Side-chain changes in a nanobody designed against a Microbulbifer helix-turn-helix protein

Target sequence: MTQKRNNSVLDEAVRVLGSSAELARAIVVSPAFVSQMRSGAKAIPPKLCKKIELATQRVVTRARLRPDVFGPLDDQVSIEIQQAN

Starting nanobody (VHH) sequence: QVQLQESGGGLVQAGGSLRLSCAASGNIFSIRRSGWYRQAPGKERELVAGINRDGRTNYADSVKGRFTISRDNAKNTVYLQMNSLKPEDTAVYYCAVVVYVSRDYPGVEEYWGQGTQVTVSS

Structure prediction before any mutation:
Amino acid sequence: MTQKRNNSVLDEAVRVLGSSAELARAIVVSPAFVSQMRSGAKAIPPKLCKKIELATQRVVTRARLRPDVFGPLDDQVSIEIQQAN
Amino acid sequence: QVQLQESGGGLVQAGGSLRLSCAASGNIFSIRRSGWYRQAPGKERELVAGINRDGRTNYADSVKGRFTISRDNAKNTVYLQMNSLKPEDTAVYYCAVVVYVSRDYPGVEEYWGQGTQVTVSS
Repeated sequence: MTQKRNNSVLDEAVRVLGSSAELARAIVVSPAFVSQMRSGAKAIPPKLCKKIELATQRVVTRARLRPDVFGPLDDQVSIEIQQAN
Repeated sequence: QVQLQESGGGLVQAGGSLRLSCAASGNIFSIRRSGWYRQAPGKERELVAGINRDGRTNYADSVKGRFTISRDNAKNTVYLQMNSLKPEDTAVYYCAVVVYVSRDYPGVEEYWGQGTQVTVSS
């Protein structure tokens, strides 16, 4: 089944950082590329998953962004973070 | 080059309070996010609290309602108010910041303090 919704994990990274423009600047891509990744038009490159993880101080992890690439074995350290929302 | 100076750690009785401070100095263009991590002996380092530039916060479940992160933008300083302390809060606490390196070199870097010991006796 194909999801037609925005990438919810990447949307969380945008909320943590405050805006799509902030995310784009932090990971050194155009705002248009962020929009394409959020809509599903472009896959999130694995290299950018690590940068997003760093920028959000691991609130959003690489394994959550690309579970097809990083899986549970790539995230062997459990980090529990609760958002105050 | 960013340098972080942590202070405020120490020994406190269970139920007590401490306030940690982390002052950032050096070649700082913009701090985008600041966080406090902790590491107890034999355990993995964990994020305890984080705050971004616009004031949005998040907390580890184990400290929610007891710890408060705040910042003073004019001083490039982040604080962690720690109330109702428990022996299981005993750890080395580390400040970490995510910064833009410069106006001319987009992207972010993360810098760490040296850590400050917090010991909560029963």

The target is an HTH cro/C1-type domain-containing protein from Microbulbifer, possibly just one domain of it. The site combines helical residues (Arg15 to Leu17, Glu22, Arg25, Ala26, Lys51 and Leu54 to Thr56) with loop residues (Gly18, Val28 and Gln57 to Val59). Both chains are numbered sequentially, without an antibody numbering scheme.

In the starting complex, binder Arg32 (CDR1) and Tyr100 (CDR3) engage target Glu22, while binder Asn52 and Arg56 (CDR2) hydrogen-bond to the backbone of target Val16 and Arg15, respectively. Binder Arg33, Ala96 and Val98 surround target Gln57, and binder Tyr37 and Glu110 hold target Arg58. Each variant is built on, and compared with, the best design so far, called the parent. All structures and outcomes here are model predictions, with no experimental measurement behind them.

Variant 1. F29S reduces predicted binding. Binder Phe29, in CDR1, has no persistent contact with the target, yet with serine the complex cannot be modelled reliably. No lost contact accounts for this, and the starting design remains the parent.

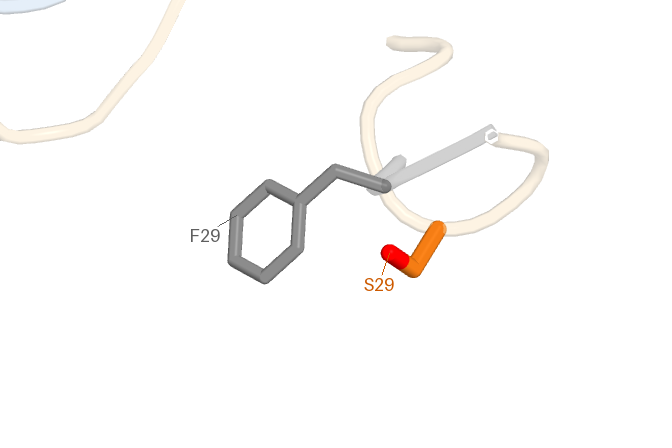
F29S laid onto the parent's pose, with the old side chain gray and the new one orange; target residues, blue in these close-ups, are too distant to appear. Dashes in these pictures mark polar contacts in a single prediction; the text follows the consensus of the predictions, so the two can differ.

Variant 2. With N52E, predicted binding is reduced. Binder Asn52 hydrogen-bonds to the backbone of target Val16, whereas the glutamate variant has no dependable placement. Glutamate is longer and cannot donate a hydrogen bond, so it probably cannot reproduce this contact.

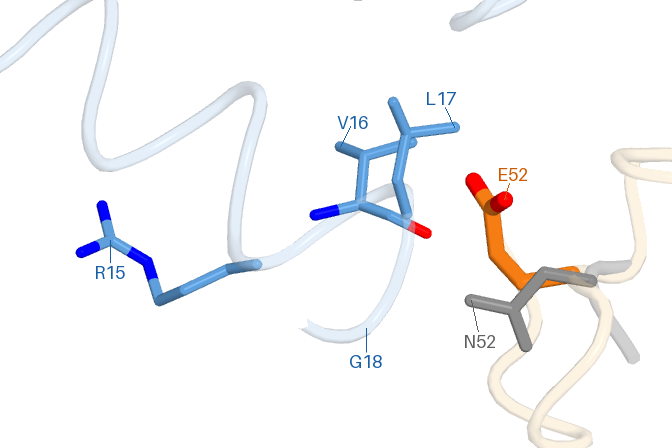
N52E laid onto the parent's pose, beside target Arg15, Val16, Leu17 and Gly18.

Variant 3. N58E reduces predicted binding. Binder Asn58, in CDR2, only grazes target Val59, and with glutamate the binding mode becomes uncertain. A charge may be unwelcome beside a nonpolar side chain, but so light a contact explains little.

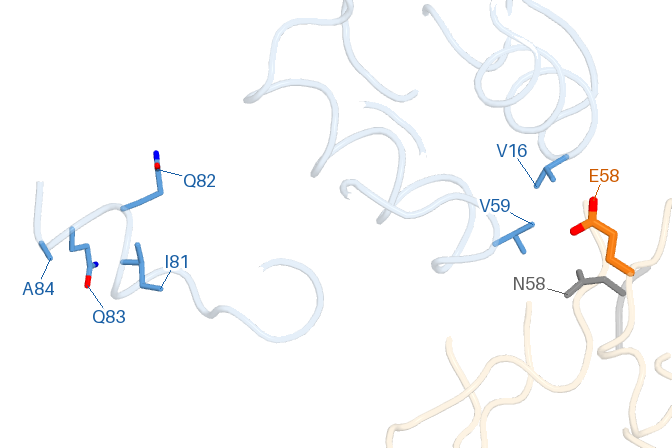
N58E with nearby target residues, including Val16 and Val59.

Variant 4. R56I greatly improves predicted binding. Binder position 56 gives up its hydrogen bond to the backbone of target Arg15, and the isoleucine rests lightly against target Arg15, Val16 and Gly18. Binder Arg33 now packs against target Val16 and hydrogen-bonds to its backbone, while binder Gly107 loses a backbone hydrogen bond to target Arg25. Removing a positive charge near target Arg15 may relieve repulsion and let CDR1 settle closer. This variant becomes the parent.

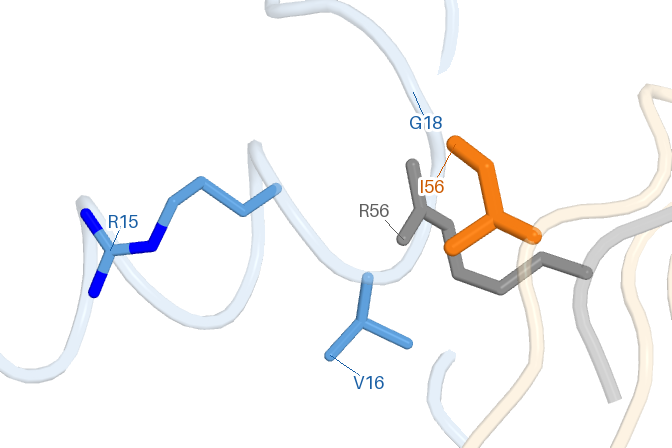
R56I beside target Arg15, Val16 and Gly18.

Variant 5. For D54G, predicted binding is greatly reduced. Neither aspartate nor glycine at this CDR2 position holds a contact with the target, and the only difference is a new hydrogen bond from the backbone of binder Gly35 to target Gln57. The contacts do not explain the loss.

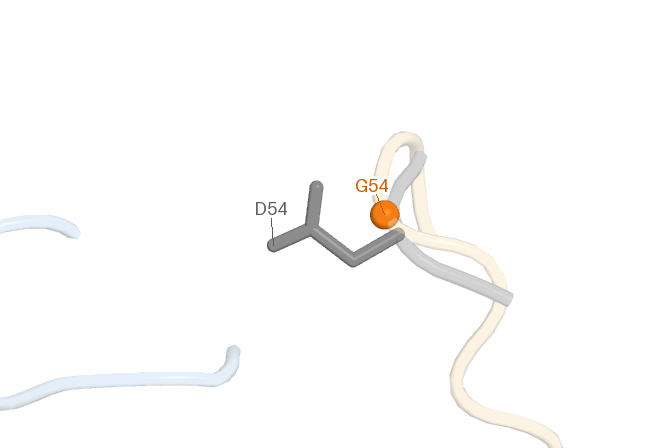
D54G, with no target residue near enough to draw.

Variant 6. F29S+I56Q+Y105G improves predicted binding. Binder positions 29 and 105 have no lasting target contact before or after. Binder Gln56 lightly touches target Arg15 and Gly18 and, like isoleucine, is uncharged. Elsewhere, binder Tyr37 gains packing against target Gln57, as does binder Asn52 against target Leu17. Binder Arg33 stops packing against target Val16 and Thr56, binder Asn58 leaves target Val59, and binder Arg32 approaches the like-charged target Arg25. This comparison cannot assign the gain to any single change, and all three are carried forward.

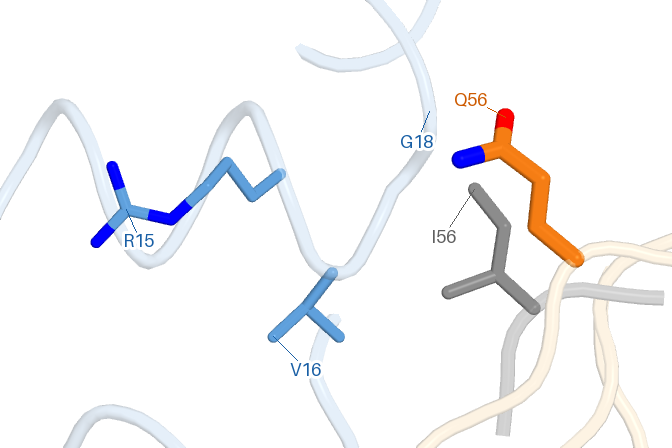
I56Q beside target Arg15, Val16 and Gly18.

Variant 7. Y100L sharply reduces predicted binding. Binder Tyr100 hydrogen-bonds to target Glu22 and packs along target Glu22, Arg25 and Ala26. With leucine, no reliable complex emerges. Leucine is hydrophobic but lacks both the hydroxyl and the flat ring, which suggests that nonpolar bulk alone is insufficient here.

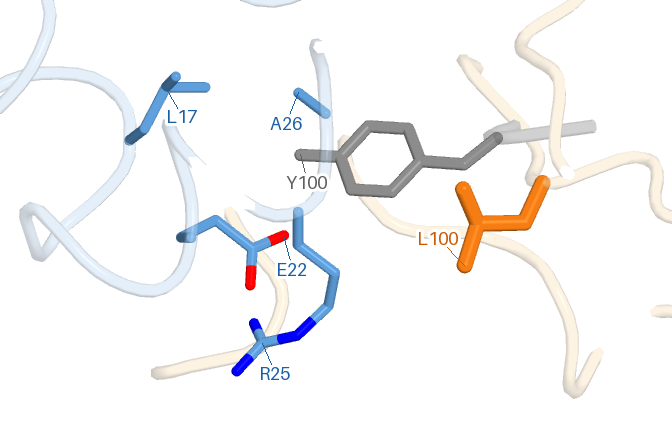
Y100L laid onto the parent's pose, facing target Leu17, Glu22, Arg25 and Ala26.

Variant 8. With Y100D, predicted binding is greatly reduced. The variant has no well-defined position on the target. Aspartate could in principle pair with target Arg25, but it is short and brings a negative charge toward target Glu22. Like leucine, it probably replaces neither the packing nor the hydrogen bond of tyrosine.

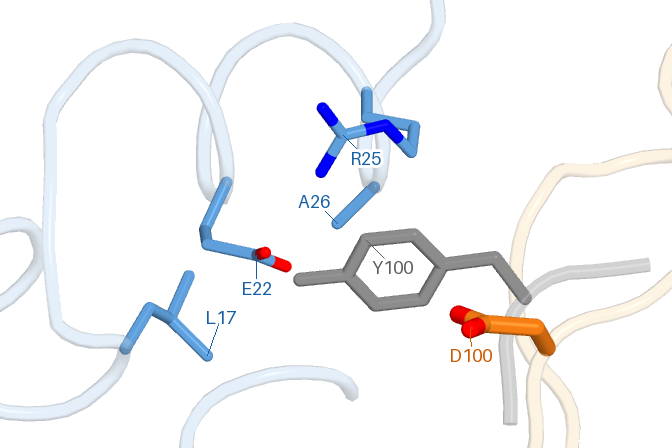
Y100D facing target Leu17, Glu22, Arg25 and Ala26.

Variant 9. S29F greatly reduces predicted binding. Binder Ser29 has no persistent target contact, yet restoring the original phenylalanine leaves the binding mode uncertain. Serine is therefore favored in this parent, although it was disfavored in the starting design. The contacts explain neither result; the effect may depend on loop conformation and the accompanying changes.

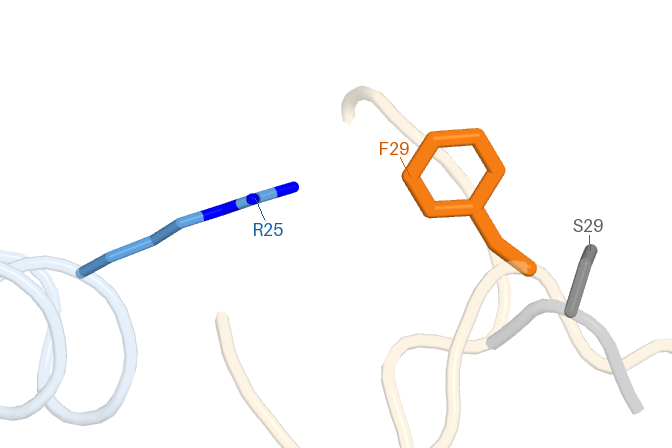
S29F with target Arg25.

Variant 10. P106G improves predicted binding. Binder Pro106, in CDR3, packs against target Val28 and makes a backbone hydrogen bond to target Lys51. Glycine loses the packing but keeps the hydrogen bond. Since no contact is gained, a plausible reason is that a more flexible backbone lets the loop fit with less strain. This variant becomes the parent.

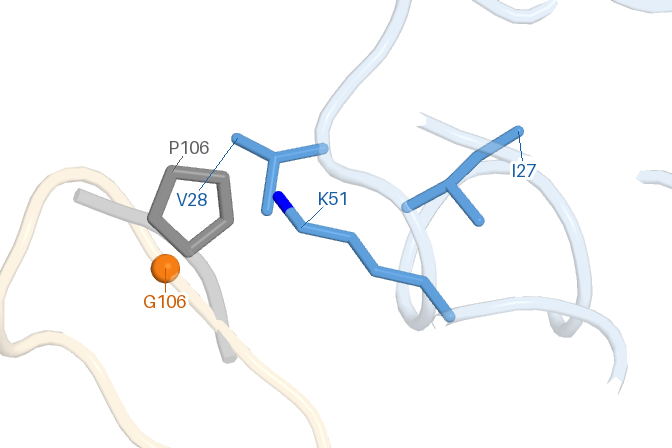
P106G beside target Ile27, Val28 and Lys51.

Variant 11. For N52I, predicted binding is sharply reduced. In this parent, binder Asn52 hydrogen-bonds to the backbone of both target Val16 and Leu17 and packs against Leu17. The isoleucine variant cannot be placed with any certainty. Its side chain might suit these nonpolar neighbors, but it would leave their backbone without a polar partner.

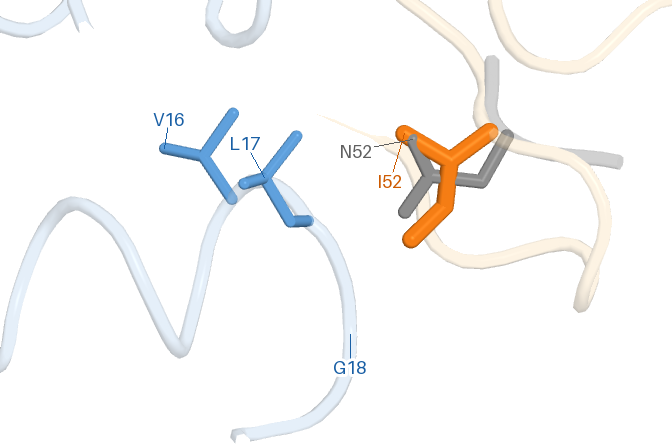
N52I laid onto the parent's pose, beside target Val16, Leu17 and Gly18.

Variant 12. D54G leaves predicted binding essentially unchanged. Binder position 54 again has no stable contact with the target as either residue. The change that was costly in variant 5 is thus tolerated in this background, for reasons the contacts do not reveal. The parent keeps Asp54.

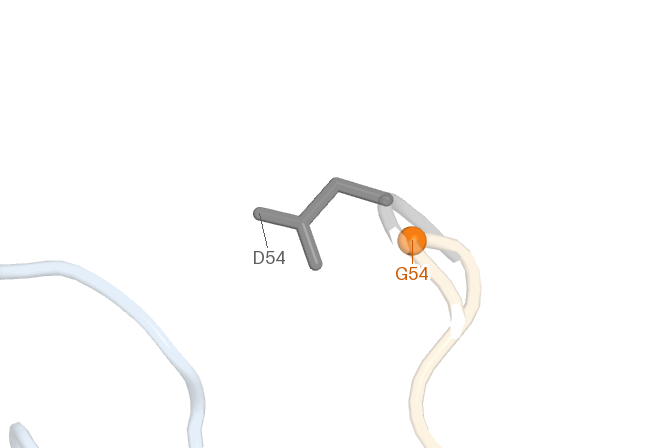
D54G, with no target residue within drawing range.

Variant 13. G35S greatly reduces predicted binding. Binder Gly35, in CDR1, makes only marginal contact with target Gln57. Serine hydrogen-bonds to that glutamine, and so now does binder Glu110, but framework Leu47 of the binder no longer packs against it. Even a small side chain may crowd target Gln57 out of its preferred position, at a cost the new hydrogen bonds do not repay.

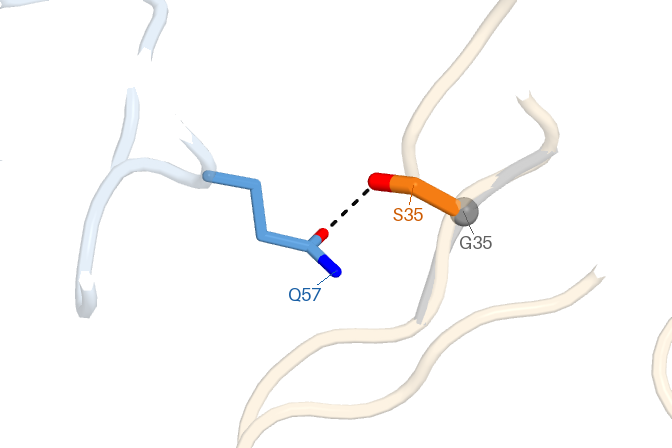
G35S beside target Gln57, with the parent laid onto the variant's pose.

Variant 14. With G50N+Y100L+V108W, predicted binding is greatly reduced. In the parent, binder Gly50 skims target Gln57, binder Tyr100 engages target Glu22, Arg25 and Ala26, and binder Val108 packs against target Lys51, Leu54 and Ala55. The variant has no dependable binding mode. Asparagine and tryptophan may crowd their sites, but Y100L alone was already damaging in variant 7, so their effects cannot be separated.

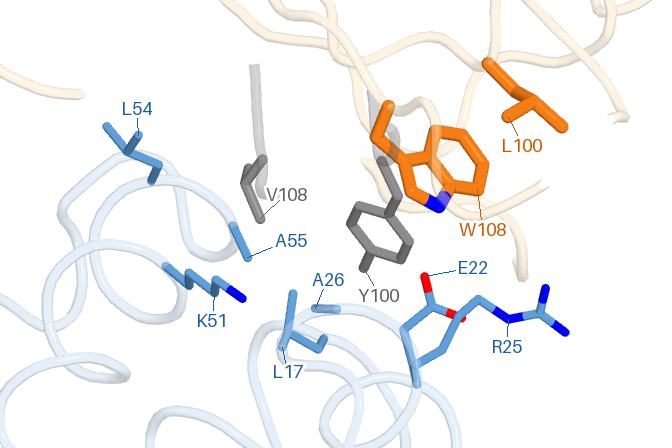
V108W and Y100L laid onto the parent's pose, with target residues including Glu22, Arg25, Lys51, Leu54 and Ala55.

Variant 15. Y100L greatly reduces predicted binding. Binder Tyr100 has the same hydrogen bond and packing as in variant 7, and leucine again leaves the complex ill-defined. The preference for tyrosine persists with Gly106 in the binder loop, and this change alone could account for the loss in variant 14.

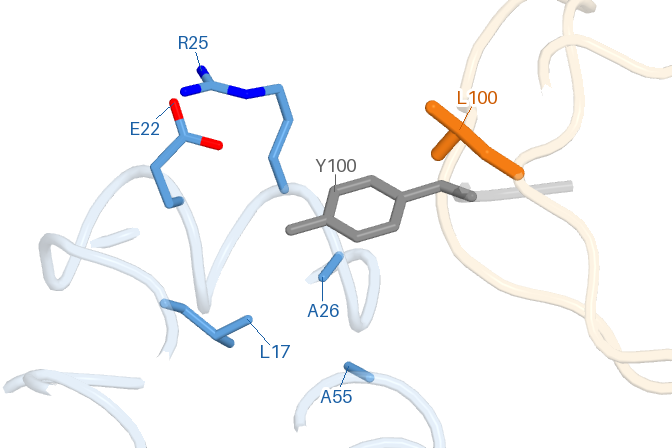
Y100L with target Leu17, Glu22, Arg25, Ala26 and Ala55.

Variant 16. For N52V, predicted binding is greatly reduced. Valine is close to asparagine in size, but its side chain cannot hydrogen-bond to the backbone of target Val16 and Leu17, and no reliable placement is found. Together with glutamate and isoleucine, this points to a need for the short, neutral amide.

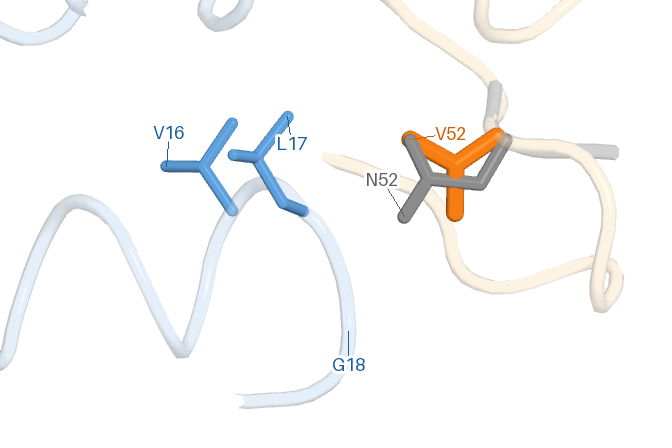
N52V laid onto the parent's pose, beside target Val16, Leu17 and Gly18.

Variant 17. E110I sharply reduces predicted binding. Binder Glu110, in CDR3, forms a salt bridge with target Arg58 and packs against target Leu54. With isoleucine, the binding mode is unresolved. Isoleucine could offer nonpolar contact to the leucine, so the missing charge pair is the likelier cause.

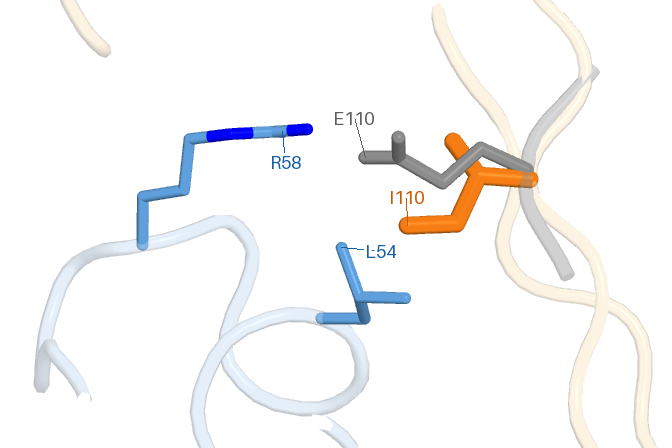
E110I laid onto the parent's pose, beside target Leu54 and Arg58.

The best design overall is variant 10, which differs from the start by F29S+R56Q+Y105G+P106G. Its predicted binding is greatly improved over the starting design, and its interface is modelled with confidence.

Final sequence: QVQLQESGGGLVQAGGSLRLSCAASGNISSIRRSGWYRQAPGKERELVAGINRDGQTNYADSVKGRFTISRDNAKNTVYLQMNSLKPEDTAVYYCAVVVYVSRDGGGVEEYWGQGTQVTVSS

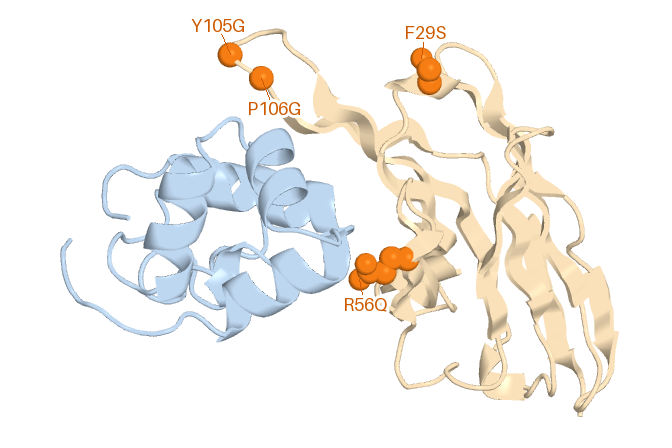
The final complex, with the target pale blue, the binder pale orange and the side chains that differ from the start as orange spheres.

The predictions favor a binder that meets this target with well-placed polar groups backed by close packing. Binder position 100 calls for tyrosine, which hydrogen-bonds to target Glu22 and covers target Arg25 and Ala26. Position 52 calls for asparagine against the backbone of target Val16 and Leu17, and position 110 for glutamate opposite target Arg58. Target Gln57 is enclosed by binder Arg33, Tyr37, Leu47, Ala96 and Val98, with glycine favored at binder position 35, apparently to leave it room. The salt bridge from binder Arg32 to target Glu22 and the packing of binder Val108 also contribute to the interface, though neither was varied alone.

At the margins, the predictions favor an uncharged residue at binder position 56, where the final glutamine hydrogen-bonds to the backbone of target Arg15, and glycine over proline at 106. They disfavor aliphatic replacements at binder positions 52, 100 and 110, and acidic ones at 52, 58 and 100. Binder positions 29 and 54 hold no steady target contact yet can shift predicted binding strongly, so changes there are best judged afresh in each parent.